# Mutating a minibinder against a Crossiella family I36 peptidase inhibitor

The binder covered two neighboring surfaces on its target, a family I36 peptidase inhibitor from Crossiella. One was an exposed strand edge, which paired with strand 4 of the binder. The other was a patch of loops and aromatic side chains lying under binder helices 2 and 4.

Target sequence: MTALIGSTLAGSALTGTAAAAPNSPCPHSGALCLWDQENYQGNPFNVRALDPAVGTCVDLFDHRWGEGRAKSGFNNGARTASLFTSRSCTGRPYPIDSGSGHPSIPIKSNSVYVY

Starting minibinder, 94 residues: MKYTIKEIKKILKSLKKRGKISKVELEILLQFLDYLEEKGEELVSKEVKEKFGVEMKDGKVIFSAKSEEEAIYVLQKFKQKVNKNNAEIYPPNQ

In silico complex, binder last:
């Protein structure tokens, strides 16, 4: 018996560890997850485009998620999502890249472009 | 005046080159125009023509506007309408 199998698994650090632990706060494949508190806490708003080849602009204000309610986000989608202070996905984008989490979103967003 | 999708794309690329819109804004609008060109028969209805001045003519999408600026404004408003129901929203996971 090799306690060293773990070393191949790097022991473990392994520790079963890691395989059991979540490493993404966003459980929805393909979606952008937003939360109304920093650090992925609070109430979530999770969204993806019906047609990911084109994407879509979501008016967060219309869904009661405007005025910077989104305080953190994690993008499980394959393409960069962009938050905007406008309601129409116009202006300077705030990007959340694919696979990336932003524990603090500093802009007062009112729309998001998702894929 | 009347603008084809090709002409609208030229206007948008010029706006980006002049710093009036961002790279992301250009990408979004070009993607929408490609979608509109593909799905024009489905998306461009009598109501759309009346409300936005966008129509199908000889198999092509045509924007009727008084100026380039108005054409871009109309494009953004039409995109907003089309996009209103194009997202899937999930319930809270936790």

All structures were modeled, and every effect on binding was estimated from them without any experimental test. Each candidate was made from the best design so far, called the parent, and compared with it.

## E88D/P91R

E88D/P91R left the design an about equally good binder in the prediction. On strand 4, D88 kept the backbone pairing with target R48, added a salt bridge to that arginine and touched target L50. In the following loop, R91 only grazed the target, as the proline had. Binder Q31 lost its hydrogen bond to the backbone of target V54, which may have offset the gains. The starting design remained the parent.

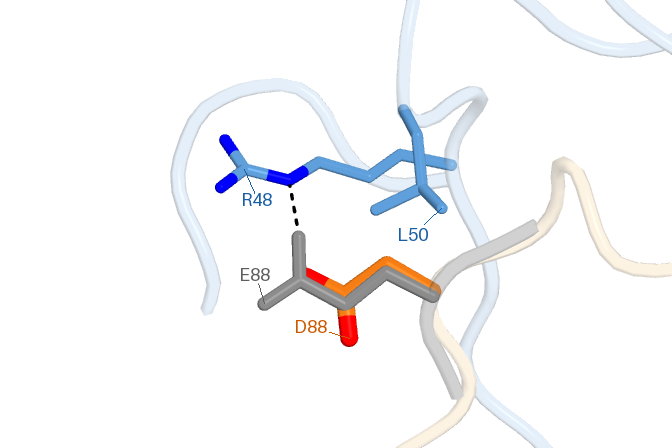
E88D beside target R48 and L50, with the old side chain gray, the new one orange and target residues blue. Throughout, dashed lines are the polar contacts of just the one model drawn; the description keeps to bonds found in a majority of the models.

## E88Q/Y90S

Against the parent, E88Q/Y90S was predicted to be roughly equivalent. Binder Y90 had rested against target H28, A31, N46 and R48, whereas the small serine packed only against H28. Both mutated positions kept their backbone pairing, Q88 touched target L50, and binder N86 gained hydrogen bonds to the target backbone. These may have compensated for the missing ring. Neither mutation was kept.

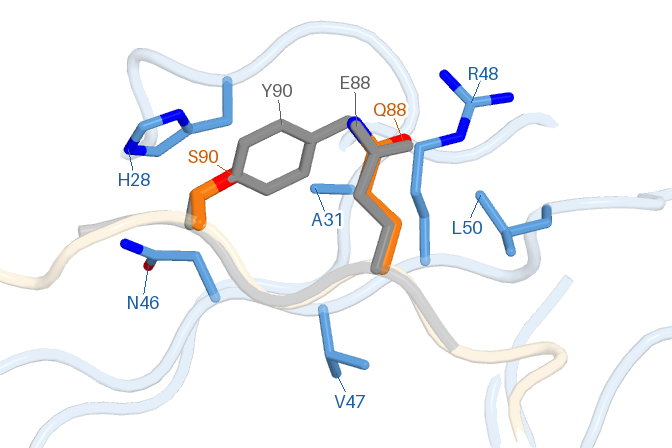
Y90S and E88Q with target H28, A31, N46, V47, R48 and L50.

## Q31I/Y90W

Under Q31I/Y90W, the modeled interface became stronger. On helix 2, I31 gave up the glutamine's hydrogen bonds to target V54, R79 and Y115 but still lay against the Y115 ring. W90 covered the same residues as the tyrosine and added a hydrogen bond from its backbone to target N46. Elsewhere, binder K79 engaged target Y113, and binder E88 settled against target R48. A broader ring and a more hydrophobic helix face could each have helped, but their effects were not separated. This candidate became the parent.

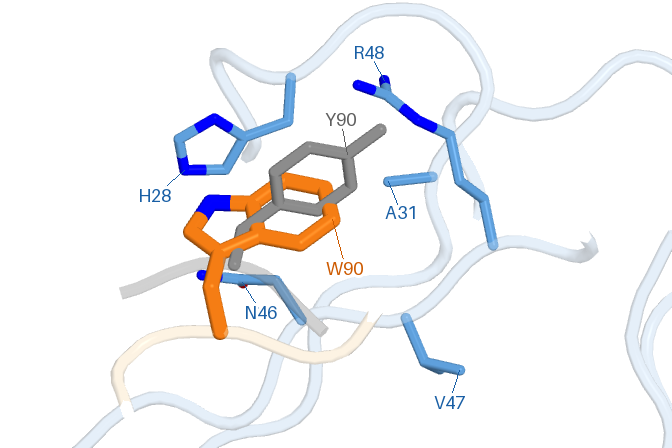
Y90W with target H28, A31, N46, V47 and R48.

## E88L/N93E

Introduced into the binder, E88L/N93E severely compromised the predicted affinity. In this parent, E88 formed a salt bridge with target R48. Leucine kept the backbone pairing and lay against target R48 and L50, but could not complement the charge. In the binder's tail, E93 lost a glancing contact with target R64, and binder K79 also left target Y113. The missing salt bridge was a plausible cause, and the pair was dropped.

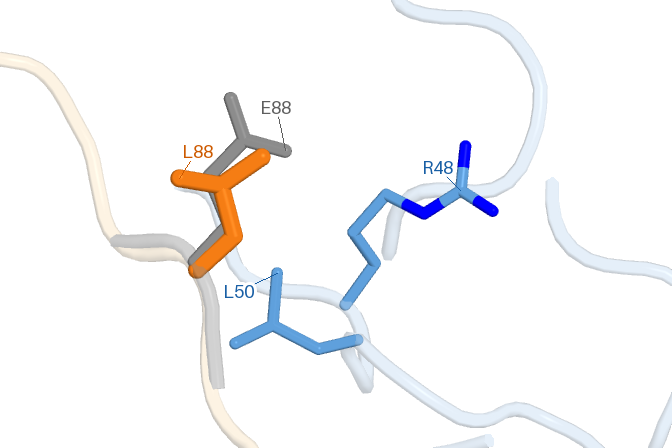
E88L beside target R48 and L50.

## N83H/N85P

N83H/N85P left the design a much weaker predicted binder. On helix 4, the backbone of N83 had hydrogen-bonded to target T56, while H83 only skimmed that area. Position 85 made little contact before or after, and binder K79 lost target Y113. Proline lacks the amide hydrogen used in helical bonding, so it may have distorted the approach to strand 4. The parent stood.

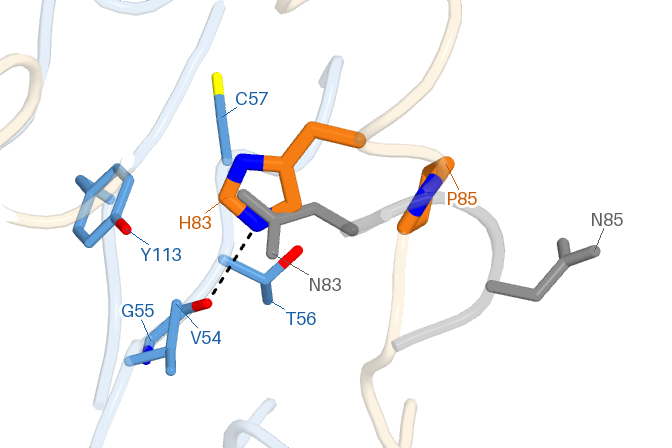
N83H and N85P with target V54, G55, T56, C57 and Y113.

## V24N/E27A

Compared with the parent, V24N/E27A was computed to be far weaker. On helix 2, V24 had sat against target P93, while E27 had no lasting contact. The candidate could not be placed reliably on the target, so its new contacts were unknown. A polar amide may have been a poor partner for the nonpolar proline ring. Both mutations were discarded.

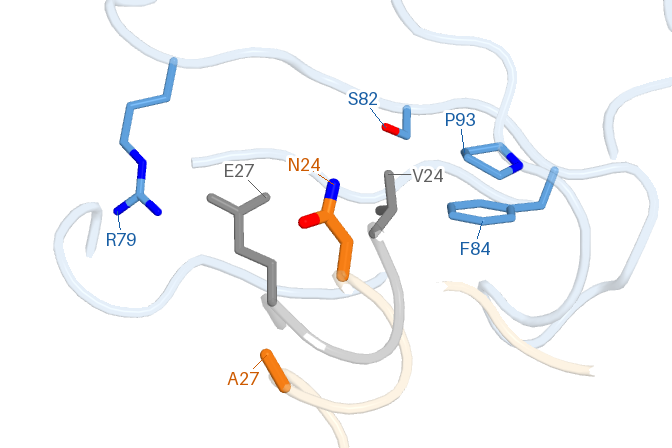
V24N and E27A with target R79, S82, F84 and P93.

## E88I/Q94E

Under E88I/Q94E, the predicted interface became much weaker. I88 retained the strand pairing and touched target R48 and L50, but lost the salt bridge. The binder's terminal Q94 had hydrogen-bonded to the backbone of target P44 and leaned on target W65, and E94 did neither. Binder K79 also lost target Y113. Either mutation could have been responsible, and neither was kept.

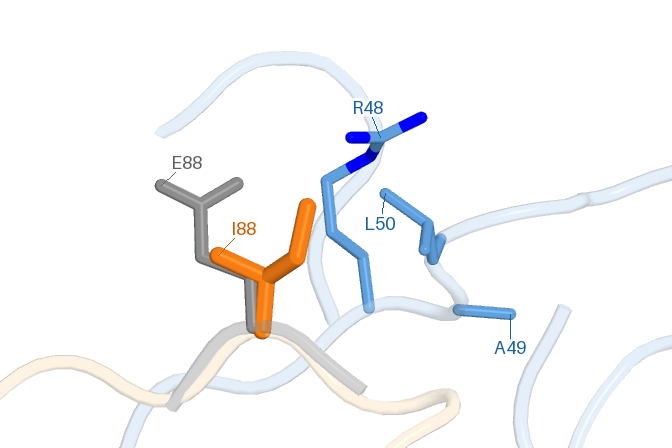
E88I beside target R48, A49 and L50.

## E25L/E88L

E25L/E88L gave a computed affinity that was sharply reduced. On helix 2, E25 had lain against target T90 and G91 and hydrogen-bonded to the G91 backbone. Leucine, with no polar side-chain group, found no stable contact there. L88 retained only its backbone pairing with target R48, and binder I31 slipped off target Y115. Both mutations removed polar interactions without adding packing, and the parent was retained.

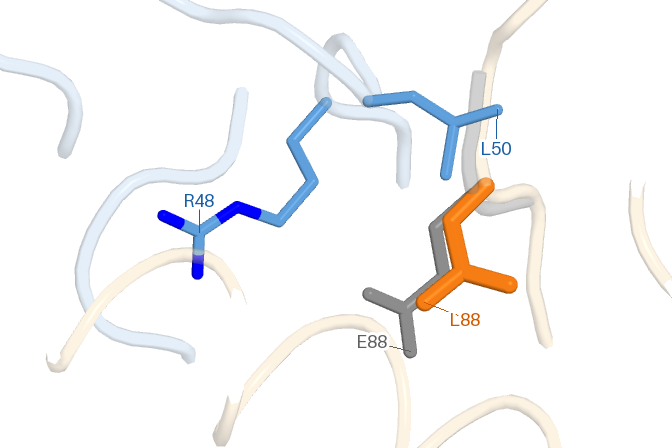
E88L with target R48 and L50.

## E25Y/I31L

E25Y/I31L made the design a far weaker binder in the model. Y25 still reached target T90 but lost target G91, including the hydrogen bond. L31 rested on target Y115 as isoleucine had, and binder W90 gained a hydrogen bond to target H28. The loosened hold on the target loop seemed the likelier cause, although the altered branching at position 31 could also have mattered. The pair was dropped.

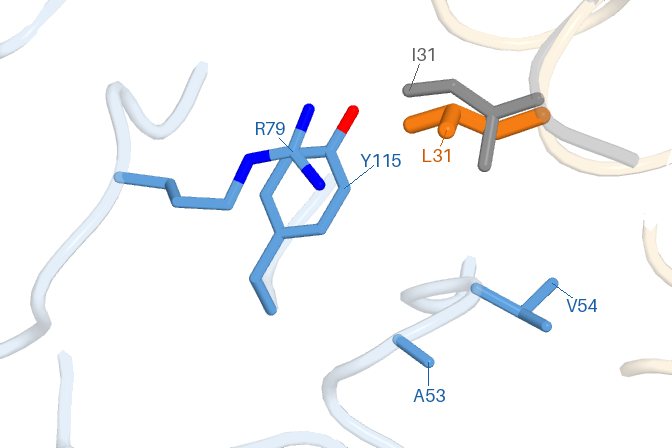
I31L with target A53, V54, R79 and Y115.

## E88Y/Q94W

Relative to the parent, E88Y/Q94W was predicted to be much weaker. Y88 kept the backbone pairing and lay against target R48 and L50 without the salt bridge. W94 lost the glutamine's contacts with target P44 and W65, and binder K79 disengaged from target Y113. Aromatic bulk apparently could not replace these interactions, and neither mutation was carried forward.

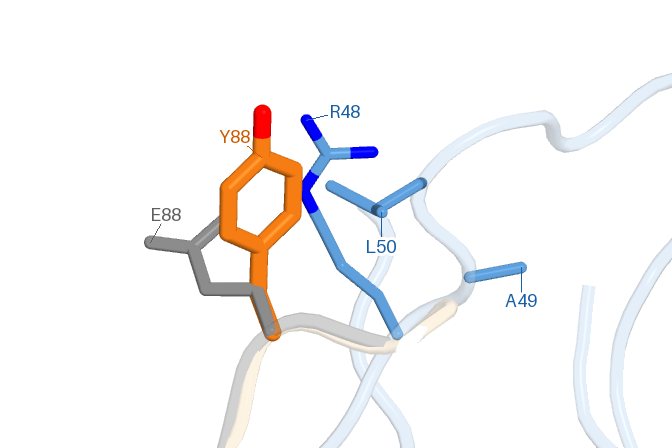
E88Y beside target R48, A49 and L50.

## V24L/P91E

Under V24L/P91E, the computed interface became far weaker. Binder V24 had contacted target P93, and binder P91 had contacted target P44. No trustworthy bound arrangement emerged, so new contacts could not explain the result. Leucine may have fitted poorly in the valine's place, or removing the proline may have loosened the binder's tail. The parent was unchanged.

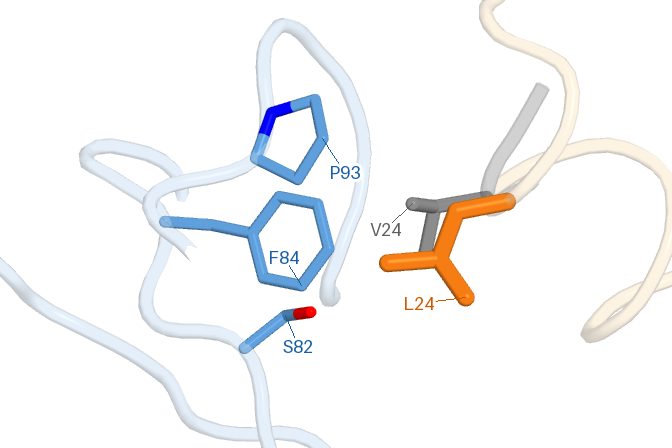
V24L with target S82, F84 and P93.

## W90R/N93D

Introducing W90R/N93D greatly lowered the expected affinity. R90 kept the backbone pairing with target N46 and still touched target H28, but gave up the ring's packing against target A31, N46 and R48. It also brought a positive charge close to that arginine, suggesting repulsion. D93 had no persistent contact, and binder P91 came away from target P44. The pair was discarded.

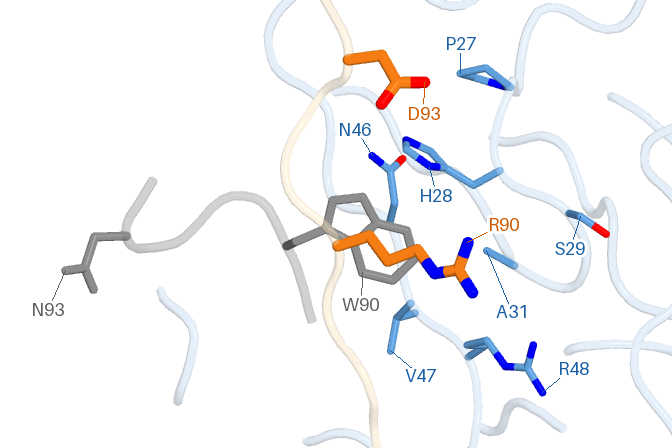
W90R and N93D with target residues including H28, A31, N46 and R48.

## I28F/P91W

I28F/P91W left the design about as good a predicted binder as its parent. On helix 2, F28 kept target Y113 and also reached target C89. W91 lay against target F45 and H63, while binder P92 took over the contact with target P44. However, binder E25 lost target T90 and its hydrogen bond to target G91, and binder I31 lost target Y115. The larger rings seemed to trade old contacts for new ones, and they were not kept.

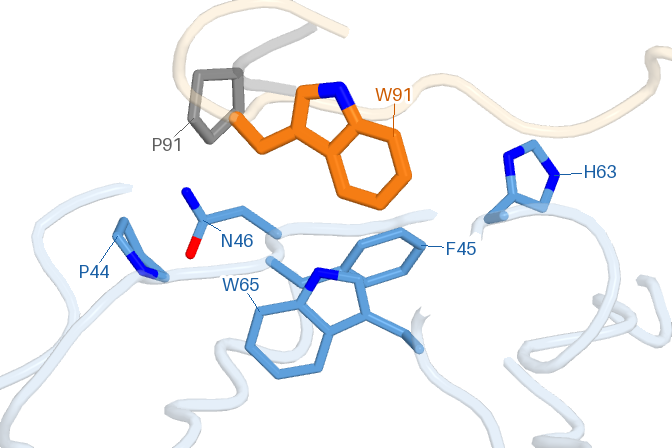
P91W with target P44, F45, N46, H63 and W65.

## V24F/E88N

Against the parent, V24F/E88N was modeled as much weaker. F24 contacted target S82, F84 and Y113 in place of P93, while binder I31 and K79 lost target Y115 and Y113, respectively. The bulky ring may have shifted how the helices sat. N88 kept the strand pairing and touched target L50, but lost the salt bridge to target R48. The parent stood.

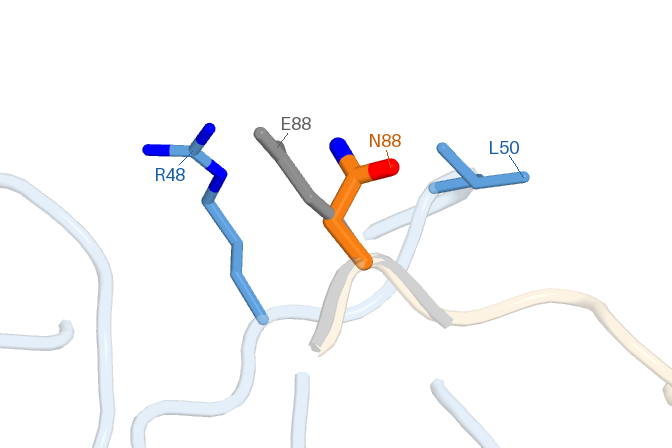
E88N beside target R48 and L50.

## I31K/W90Y

Under I31K/W90Y, the predicted interface became far weaker. K31 exchanged packing against target Y115 for a hydrogen bond and placed its positive charge near target R79. Y90 kept most of the tryptophan's contacts but missed target A31, while binder K79 and I89 lost target Y113 and V47, respectively. Charge repulsion was a reasonable suspect, although the smaller ring may have contributed. Neither mutation was retained.

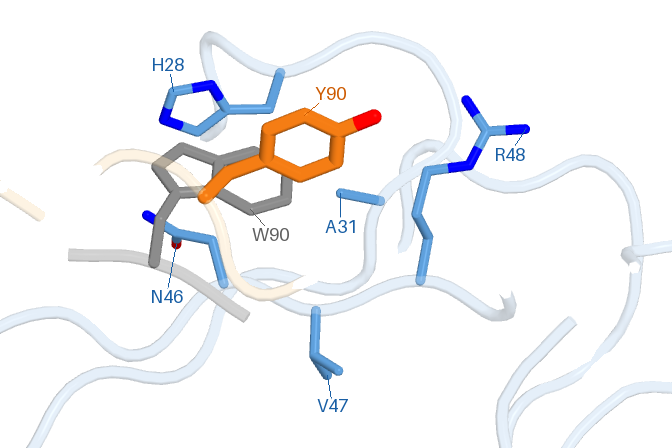
W90Y with target H28, A31, N46, V47 and R48.

## E27Y/W90L

Introduced into the binder, E27Y/W90L gave a lower computed affinity. Y27 formed a hydrogen bond to target R79, where the glutamate had lacked a steady partner. L90 still touched target H28, N46 and R48, but lost target A31 and the extra hydrogen bond to N46. Binder K79 and P91 also lost their contacts. Leucine probably filled the site less well than a broad ring, and the pair was dropped.

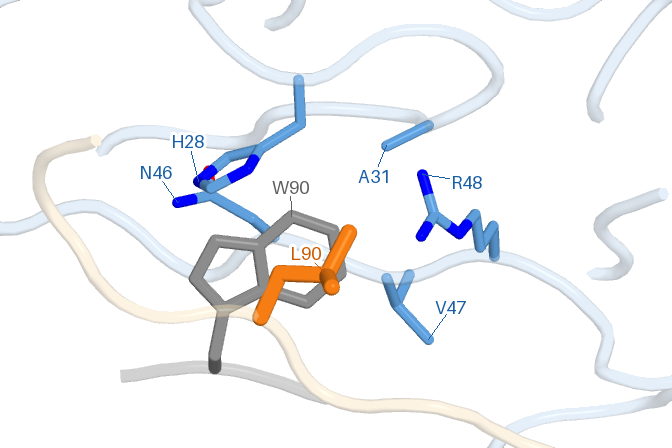
W90L with target H28, A31, N46, V47 and R48.

## Q80M/I89V

Q80M/I89V left the design a much stronger predicted binder. On helix 4, Q80 had made no lasting contact, whereas the flexible, nonpolar methionine settled against target C57 and S88. On strand 4, V89 touched target F45, V47 and H63, as isoleucine had. Binder I31 gained target V54, and binder N83 hydrogen-bonded to the backbone of target C57. Binder K79 lost target Y113, suggesting that this contact was dispensable. The methionine packing offered the clearest explanation, but neither mutation was tested alone. This candidate became the parent.

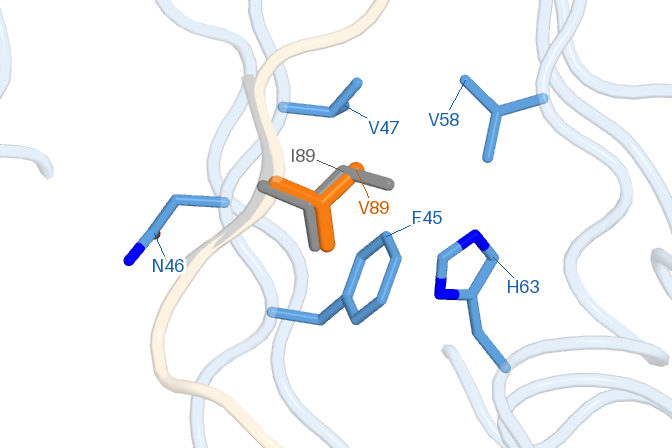
I89V with target F45, N46, V47, V58 and H63.

## E25R/Y35W

Compared with the new parent, E25R/Y35W was predicted to be far weaker. Binder E25 had held target T90 and G91, and Y35, farther along helix 2, had rested on target V54. The candidate's placement was too uncertain to assign contacts. Reversing the charge at position 25 may have broken the hold on that loop, though the larger ring at 35 could not be excluded. Both mutations were discarded.

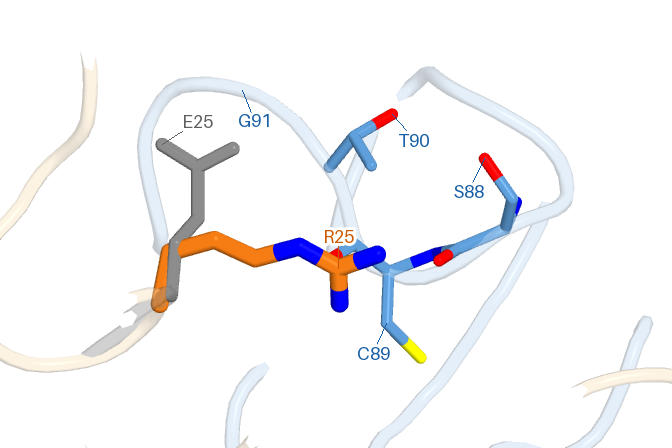
E25R, laid onto the parent's pose, with target S88, C89, T90 and G91.

## E27D/Y35K

Under E27D/Y35K, the modeled interface became neither clearly stronger nor weaker. In this parent, E27 formed a salt bridge with target R79 and Y35 touched target V54, but neither replacement held a contact. Binder I31 lost target Y115 and binder N83 lost its bond to target C57, while binder Q76 gained target T90. The contacts did not explain why these losses cost so little. The parent was retained.

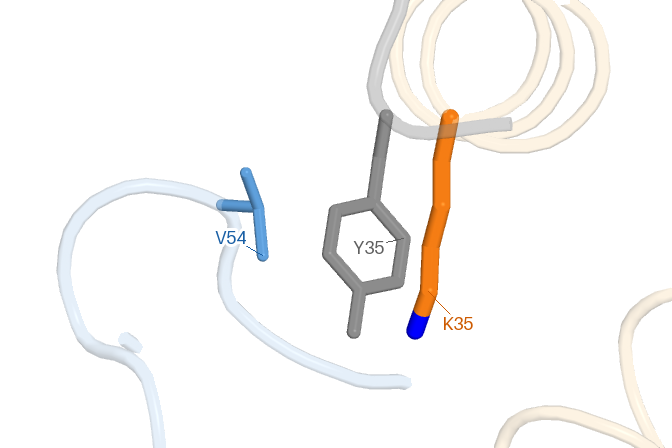
Y35K beside target V54.

## Q31I/Q80M/I89V/Y90W

The best design combined Q31I/Y90W with Q80M/I89V. It was predicted to bind far more strongly than the starting design, and its interface was modeled with confidence.

Final sequence: MKYTIKEIKKILKSLKKRGKISKVELEILLIFLDYLEEKGEELVSKEVKEKFGVEMKDGKVIFSAKSEEEAIYVLQKFKMKVNKNNAEVWPPNQ

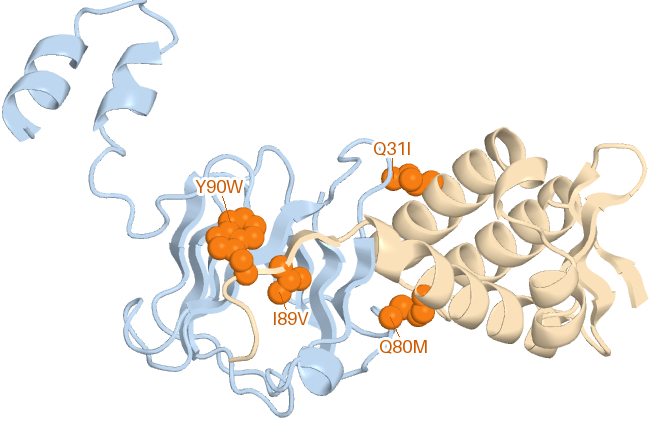
The final complex, with the target pale blue, the binder pale orange and side chains that differ from the start as orange spheres.

Along the target's strand edge, the predictions favored backbone pairing from binder positions 86, 88 and 90 to target L50, R48 and N46. The preferred side chains were glutamate at 88 beside target R48, a branched hydrophobic residue at 89 against target F45, V47 and H63, and tryptophan at 90 spanning target H28, A31, N46 and R48. Position 88 tolerated aspartate or glutamine in the starting design, but once E88 formed its salt bridge, every candidate carrying a neutral replacement fared far worse.

On the binder's helices, the predictions favored a compact valine at 24 against target P93, glutamate at 25 on target T90 and G91, and asparagine at 83 beside target T56 and C57. They also favored hydrophobic side chains at 28 against target Y113, at 31 against target V54 and Y115, and at 80 against target C57 and S88. Binder positions 27, 35 and 91 each tolerated some change.

Because mutations came in pairs, these preferences remained inferences. With that limit, the predictions argued against positive charges near target R48 or R79, proline at binder position 85, and replacing binder V24, E25 or the salt-bridged E88.